The binder covers a patch made mostly of loops, with a short stretch of strand, on a DUF2190 family protein from Eubacteriales. It is a nanobody, with antigen-binding loops CDR1 to CDR3, and both chains are numbered sequentially.

Target: MAKATFIQEGKIINFTAQKEIAYNDIVPIGNCVGVAAESIRVGSTGGVRMTGVYEMPAAAETMDVGDTLYWDNDNNYVTKTKGELTCIAGIAVSKKAGSGAGTVYCRIG

Starting binder: EVQLVESGGGVVQPGGSLRLSCVASRIDLEYQPMAWYRQTPGNQRDWLATIDFNGDTNYADSVKGRFTVSRDNAKNTVYLQMNSLRPEDTALYYCRDKNYSYWGQGTLVTVSS

Here is the predicted structure of the unmutated complex.
Amino acid sequence: MAKATFIQEGKIINFTAQKEIAYNDIVPIGNCVGVAAESIRVGSTGGVRMTGVYEMPAAAETMDVGDTLYWDNDNNYVTKTKGELTCIAGIAVSKKAGSGAGTVYCRIG
Amino acid sequence: EVQLVESGGGVVQPGGSLRLSCVASRIDLEYQPMAWYRQTPGNQRDWLATIDFNGDTNYADSVKGRFTVSRDNAKNTVYLQMNSLRPEDTALYYCRDKNYSYWGQGTLVTVSS
């Protein structure tokens, strides 16, 4: 029977940047995202938030609470459309009208 | 100085096959979602296939069933197996690290009748 050992809370992890990261940047990590807790220079290690609800730029799509949102790193918004995308940002926890660009509250983690 | 280097391109007859390779240096591909794109002159790069962090794959409709993306973490290499090639598959093929947006230099595939 496998067991786990507690290491840390996990709300913020240490992340070594491969590109410059600014405070509050949405940072793709593997198949998920984090939100930078500080500015991080290339090659340096800094804090990235791995949980929480964040207001994020969103595609011109209707979004409802519970929708799975993907991070579009090229267009810098969240979208319901997976297409070529690999990062799941999280789920929508607010509604967004589909008539234009805007924001949505996204719970990451 | 992350580098992605594509290889395996060449000239092939319609119906033929090629396997493209993308070897990475100074980045571990095991932890990165990777993708293949292609580009014809005067056009934007078209997405073809993605292999994500968990090894799950996804394909554009135009290549689904003909192309297969795979990864060999021990060799730090991503592959694109291309079968049943058609003249319209003629293009410059690129691999890409999706999270950091590093691109390779491309490898040319020519499918000529």

All structures and binding changes come from computation, with nothing measured. Each variant changes the binder and is compared with the parent, the best design so far.

## Variant 1

Problem: What does p.Lys98Pro do in CDR3?

Solution: It is predicted to be very harmful. Lys98 forms a salt bridge with target Glu84, whereas the proline variant has no reliable placement. Proline removes the charge and restricts the backbone, and either could matter.

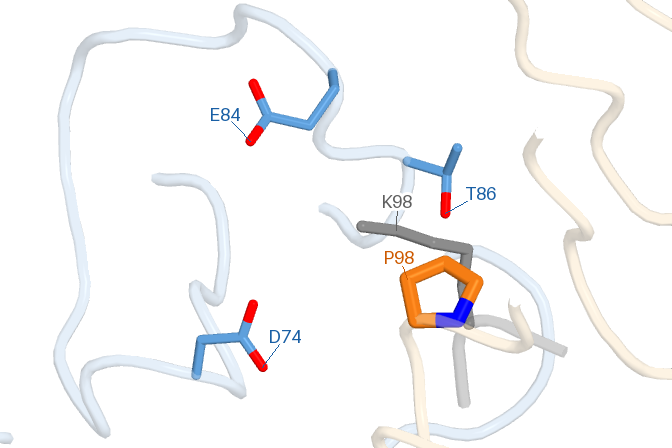
Binder p.Lys98Pro near target Asp74, Glu84 and Thr86, with the old side chain gray, the new orange and target residues blue. The close-ups each come from a single predicted structure, whose polar contacts are dashed; the discussion ignores those that don't recur across predictions.

## Variant 2

Problem: How does p.Phe53Val in CDR2 fare?

Solution: It scores far above the parent and replaces it. Valine rests against target Gly30 and Asn31 as phenylalanine does, though without the backbone hydrogen bond to Asn31. The contacts do not explain the gain; perhaps a compact hydrophobic group fits more easily than a ring.

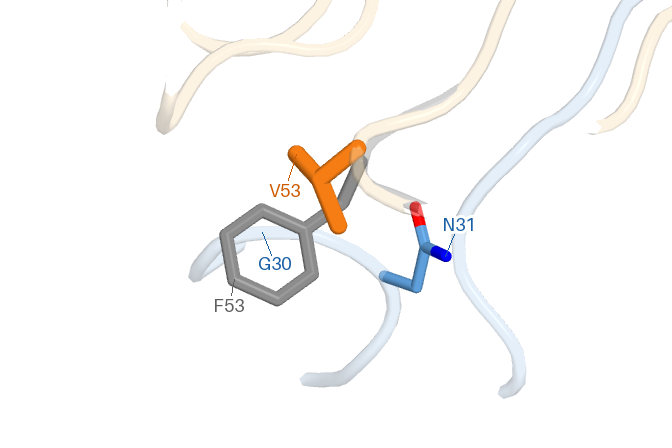
Binder p.Phe53Val beside target Gly30 and Asn31.

## Variant 3

Problem: What follows from p.Tyr100Thr in CDR3?

Solution: The variant is predicted to bind worse. Threonine still touches target Gln18, but the backbone hydrogen bond to target Lys19 disappears, as does binder Tyr102's packing there. New bonds to target Asn73 apparently fail to compensate.

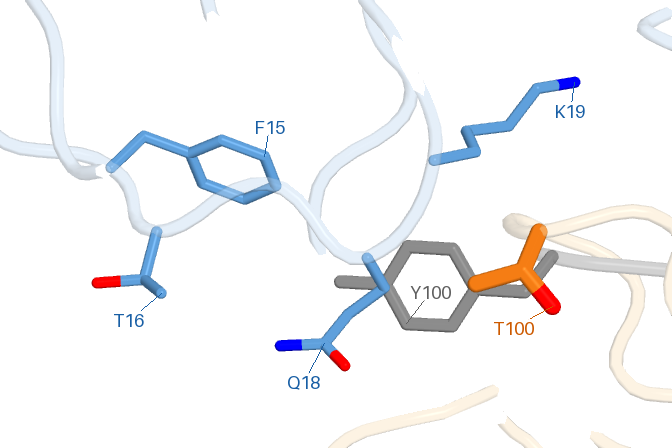
Binder p.Tyr100Thr near target Gln18 and Lys19.

## Variant 4

Problem: What is the effect of p.Val53Glu in CDR2?

Solution: It is predicted to be severely harmful. Valine's packing on target Gly30 and Asn31 gives way to an uncertain complex. A carboxylate is probably costly to shield from water here, with no positive partner.

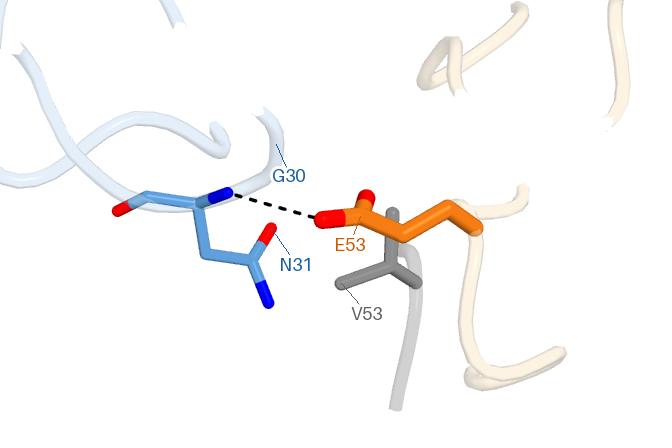
Binder p.Val53Glu beside target Gly30 and Asn31.

## Variant 5

Problem: How do p.Arg26Leu and p.Pro33Leu (CDR1), p.Thr50Tyr (CDR2) and p.Lys98Arg (CDR3) fare together?

Solution: They score far below the parent. There, Arg26 grazes target Gln18, Pro33 lies against Gly30 and Thr86, Thr50 contacts Thr86 and the Glu84 backbone, and Lys98 pairs with Glu84. The variant cannot be placed with confidence. Crowding near Thr86 is plausible, but no single change can be blamed.

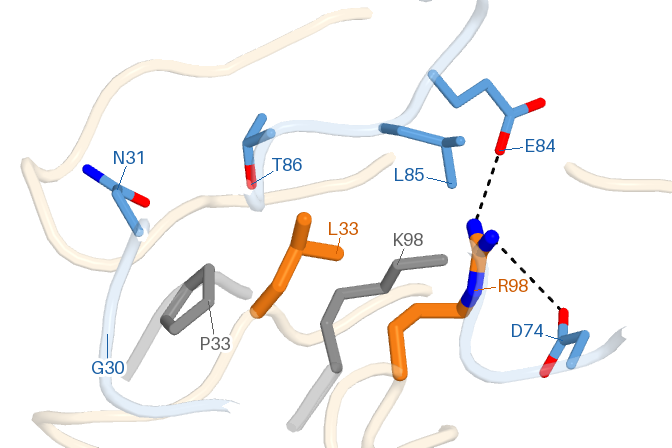
Binder p.Lys98Arg and p.Pro33Leu near target Gly30, Asp74, Glu84 and Thr86.

## Variant 6

Problem: What does p.Tyr102Leu do in CDR3?

Solution: Predicted binding is much worse. Tyrosine lies against target Gln18 and Lys19, while leucine makes no lasting contact, and binder Tyr100 loses its backbone bond to Lys19. The ring's reach probably helps seat this end of the loop.

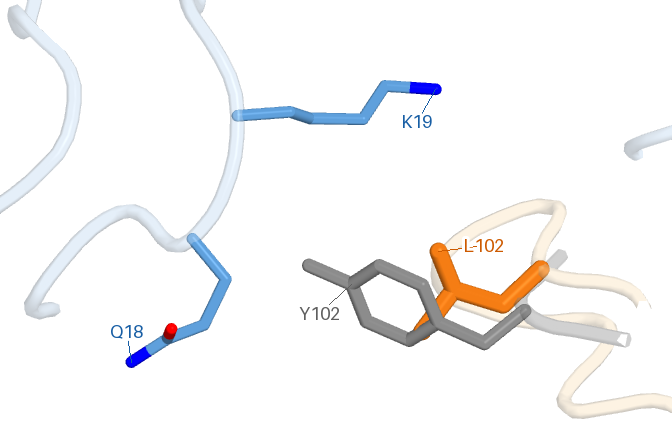
Binder p.Tyr102Leu near target Gln18 and Lys19.

## Variant 7

Problem: How does p.Asp52Asn in CDR2 compare?

Solution: It scores far below the parent. Aspartate hydrogen-bonds to target Asn31 and packs against it and Thr86; with asparagine, no dependable arrangement emerges. Their shapes are similar, suggesting that the charge or the extra acceptor oxygen matters.

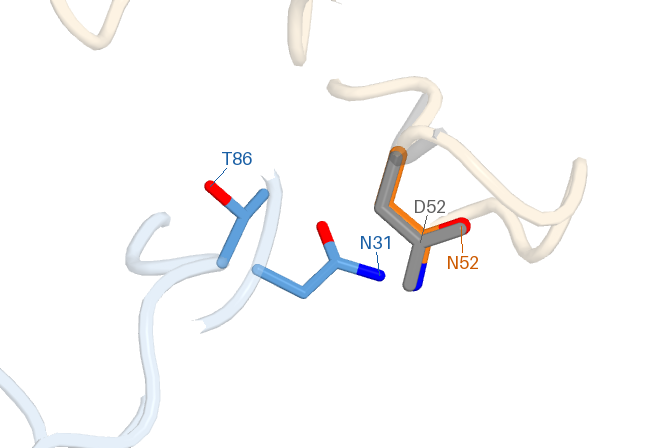
Binder p.Asp52Asn near target Asn31 and Thr86.

## Variant 8

Problem: What about the opposite exchange in CDR3, p.Asn99Asp?

Solution: This is predicted to be very harmful. Asn99 rests on target Pro28, hydrogen-bonds to the Gly30 backbone and bonds through its own backbone to Asn73. The variant's position is unresolved, possibly because aspartate cannot donate a side-chain hydrogen bond to a backbone carbonyl.

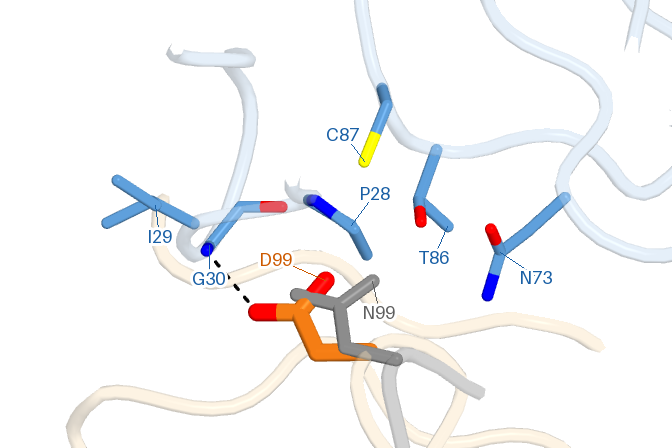
Binder p.Asn99Asp near target Pro28, Gly30 and Asn73.

## Variant 9

Problem: What comes of p.Asn58Gln in CDR2?

Solution: The variant is predicted to bind much worse. Glutamine keeps the hydrogen bond to target Gly83's backbone and adds one to Lys82. However, framework residues Tyr37 and Trp47 lose packing on target Glu84 and Gly83 respectively, and binder Thr50 loses its bond to Glu84's backbone. The longer side chain may displace this target loop.

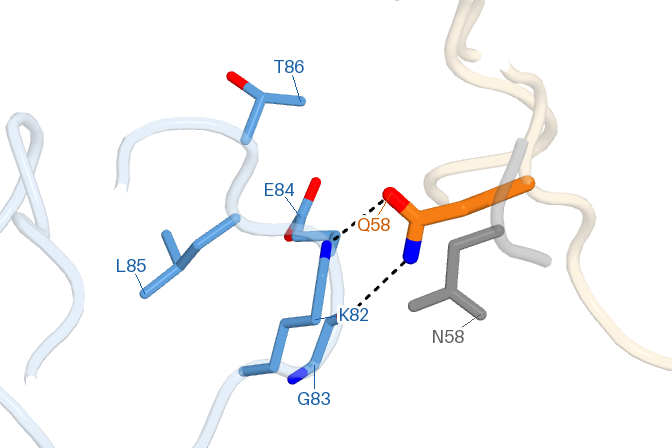
Binder p.Asn58Gln near target Lys82, Gly83 and Glu84.

## Variant 10

Problem: How does p.Thr50Ile in CDR2 perform?

Solution: It scores below the parent. Isoleucine still packs against target Thr86 but lacks the hydroxyl that bonds to Glu84's backbone. Binder Tyr37 also lets go of Glu84. A small polar side chain seems better suited here.

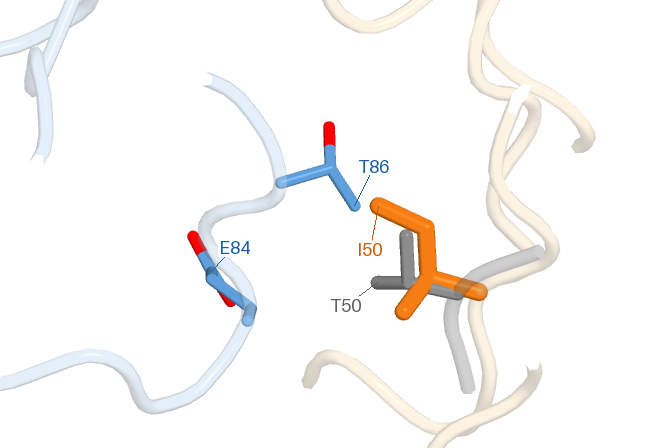
Binder p.Thr50Ile near target Glu84 and Thr86.

## Variant 11

Problem: What happens when p.Arg26Gln (CDR1) accompanies p.Lys98Ile, p.Asn99Gln and p.Tyr102Asn (CDR3)?

Solution: The set is predicted to be highly harmful, and no credible complex forms. It removes the charge facing target Glu84, lengthens the amide at Gly30, drops the ring at Gln18 and Lys19, and alters a marginal Gln18 contact. Their effects cannot be separated.

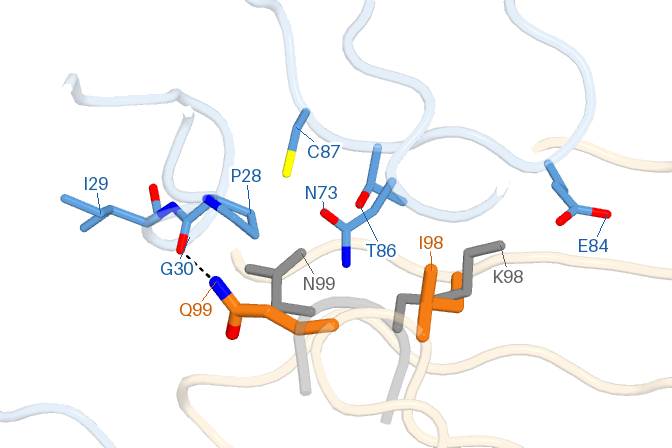
Binder p.Asn99Gln and p.Lys98Ile near target Pro28, Gly30, Asn73 and Glu84.

## Variant 12

Problem: What does p.Asn58Leu do in CDR2?

Solution: It is predicted to bind worse. Leucine trades the hydrogen bond to target Gly83's backbone for packing on Glu84. Binder Tyr37, Trp47 and Thr50 lose the same contacts as with glutamine, suggesting that asparagine's length and polarity together suit this loop.

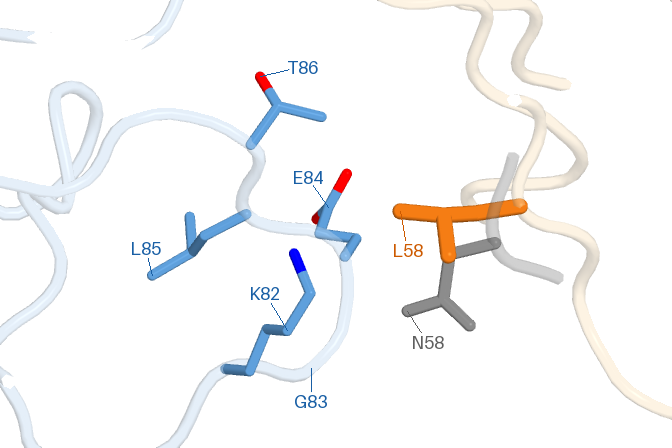
Binder p.Asn58Leu near target Gly83 and Glu84.

## Variant 13

Problem: How does p.Arg96Leu in CDR3 fare?

Solution: The score falls far below the parent's. Arginine forms a salt bridge with target Asp74, which leucine cannot do, and the binder's placement becomes unreliable.

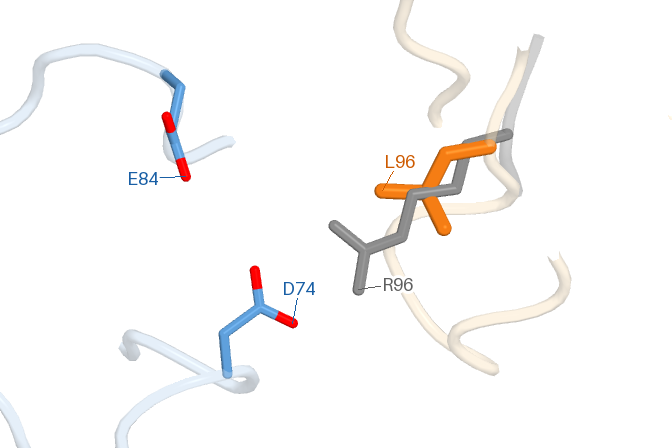
Binder p.Arg96Leu near target Asp74 and Glu84.

## Variant 14

Problem: And p.Arg96Asn at the same position?

Solution: It too is predicted to be very harmful. The Asp74 salt bridge goes, and asparagine makes no persistent target contact. Polarity alone seems insufficient; the site probably needs reach and positive charge.

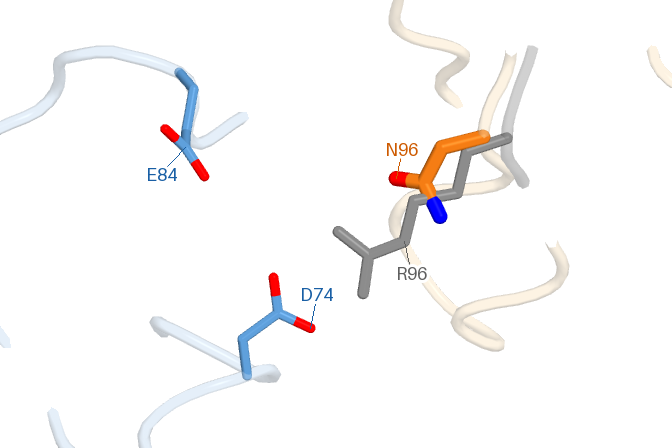
Binder p.Arg96Asn near target Asp74 and Glu84.

## Variant 15

Problem: What does p.Lys98Arg do alone in CDR3?

Solution: It is predicted to be helpful, and the variant becomes the parent. Lysine pairs only with target Glu84; arginine bridges Asp74 and Glu84 and hydrogen-bonds to Asn73 and the Glu84 backbone. Its broad guanidinium group likely suits this acidic patch. Variant 5's poor score therefore probably reflects its other changes or their combination.

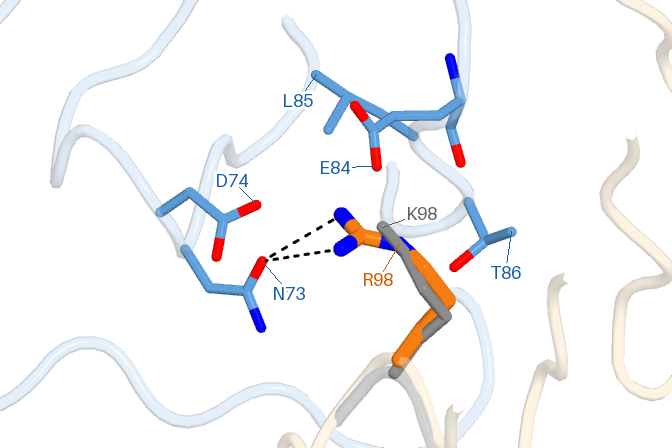
Binder p.Lys98Arg near target Asn73, Asp74 and Glu84.

## Variant 16

Problem: How do p.Thr50Ser, p.Val53Ile and p.Gly55Ser (CDR2) fare with p.Tyr100Leu (CDR3)?

Solution: Together they score above the parent and are kept. Ser50 retains the bond to target Glu84's backbone but leaves Thr86. Ile53 contacts target Gly30 and Asn31 as valine does, and position 55 still has no stable contact. Leu100 preserves the Gln18 packing and the backbone bond to Lys19. These contacts do not explain the gain, and no change can be credited alone.

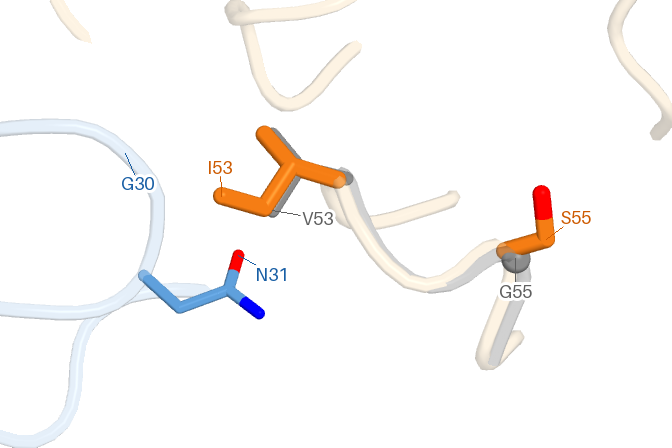
Binder p.Val53Ile and p.Gly55Ser, shown with target Gly30 and Asn31.

## What the target asks for

Variant 16 is the best overall, with a confidently modelled interface, and is predicted to bind far better than the start. It carries p.Thr50Ser, p.Phe53Ile, p.Gly55Ser, p.Lys98Arg and p.Tyr100Leu.

Final binder: EVQLVESGGGVVQPGGSLRLSCVASRIDLEYQPMAWYRQTPGNQRDWLASIDINSDTNYADSVKGRFTVSRDNAKNTVYLQMNSLRPEDTALYYCRDRNLSYWGQGTLVTVSS

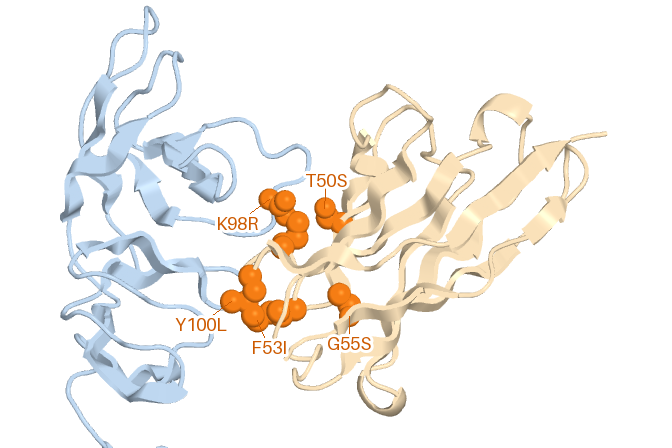
The final complex, with the target pale blue, the binder pale orange and side chains that differ from the start as orange spheres.

The predictions favor arginines at binder positions 96 and 98, facing target Asp74 and Glu84. Around target Gly30 and Asn31, they favor Asp52, Asn99 and a branched aliphatic side chain at 53. Along target Gly83 and Glu84, they favor Asn58 and a small hydroxyl side chain at 50, supported by framework Tyr37 and Trp47. Near target Gln18 and Lys19, they favor Tyr102 and a residue at 100 that preserves the backbone bond, as tyrosine and leucine do.

They disfavor losing positive charge at 96 or 98, acids at 53 or 99, a neutral amide at 52, and larger side chains at 50 or 58.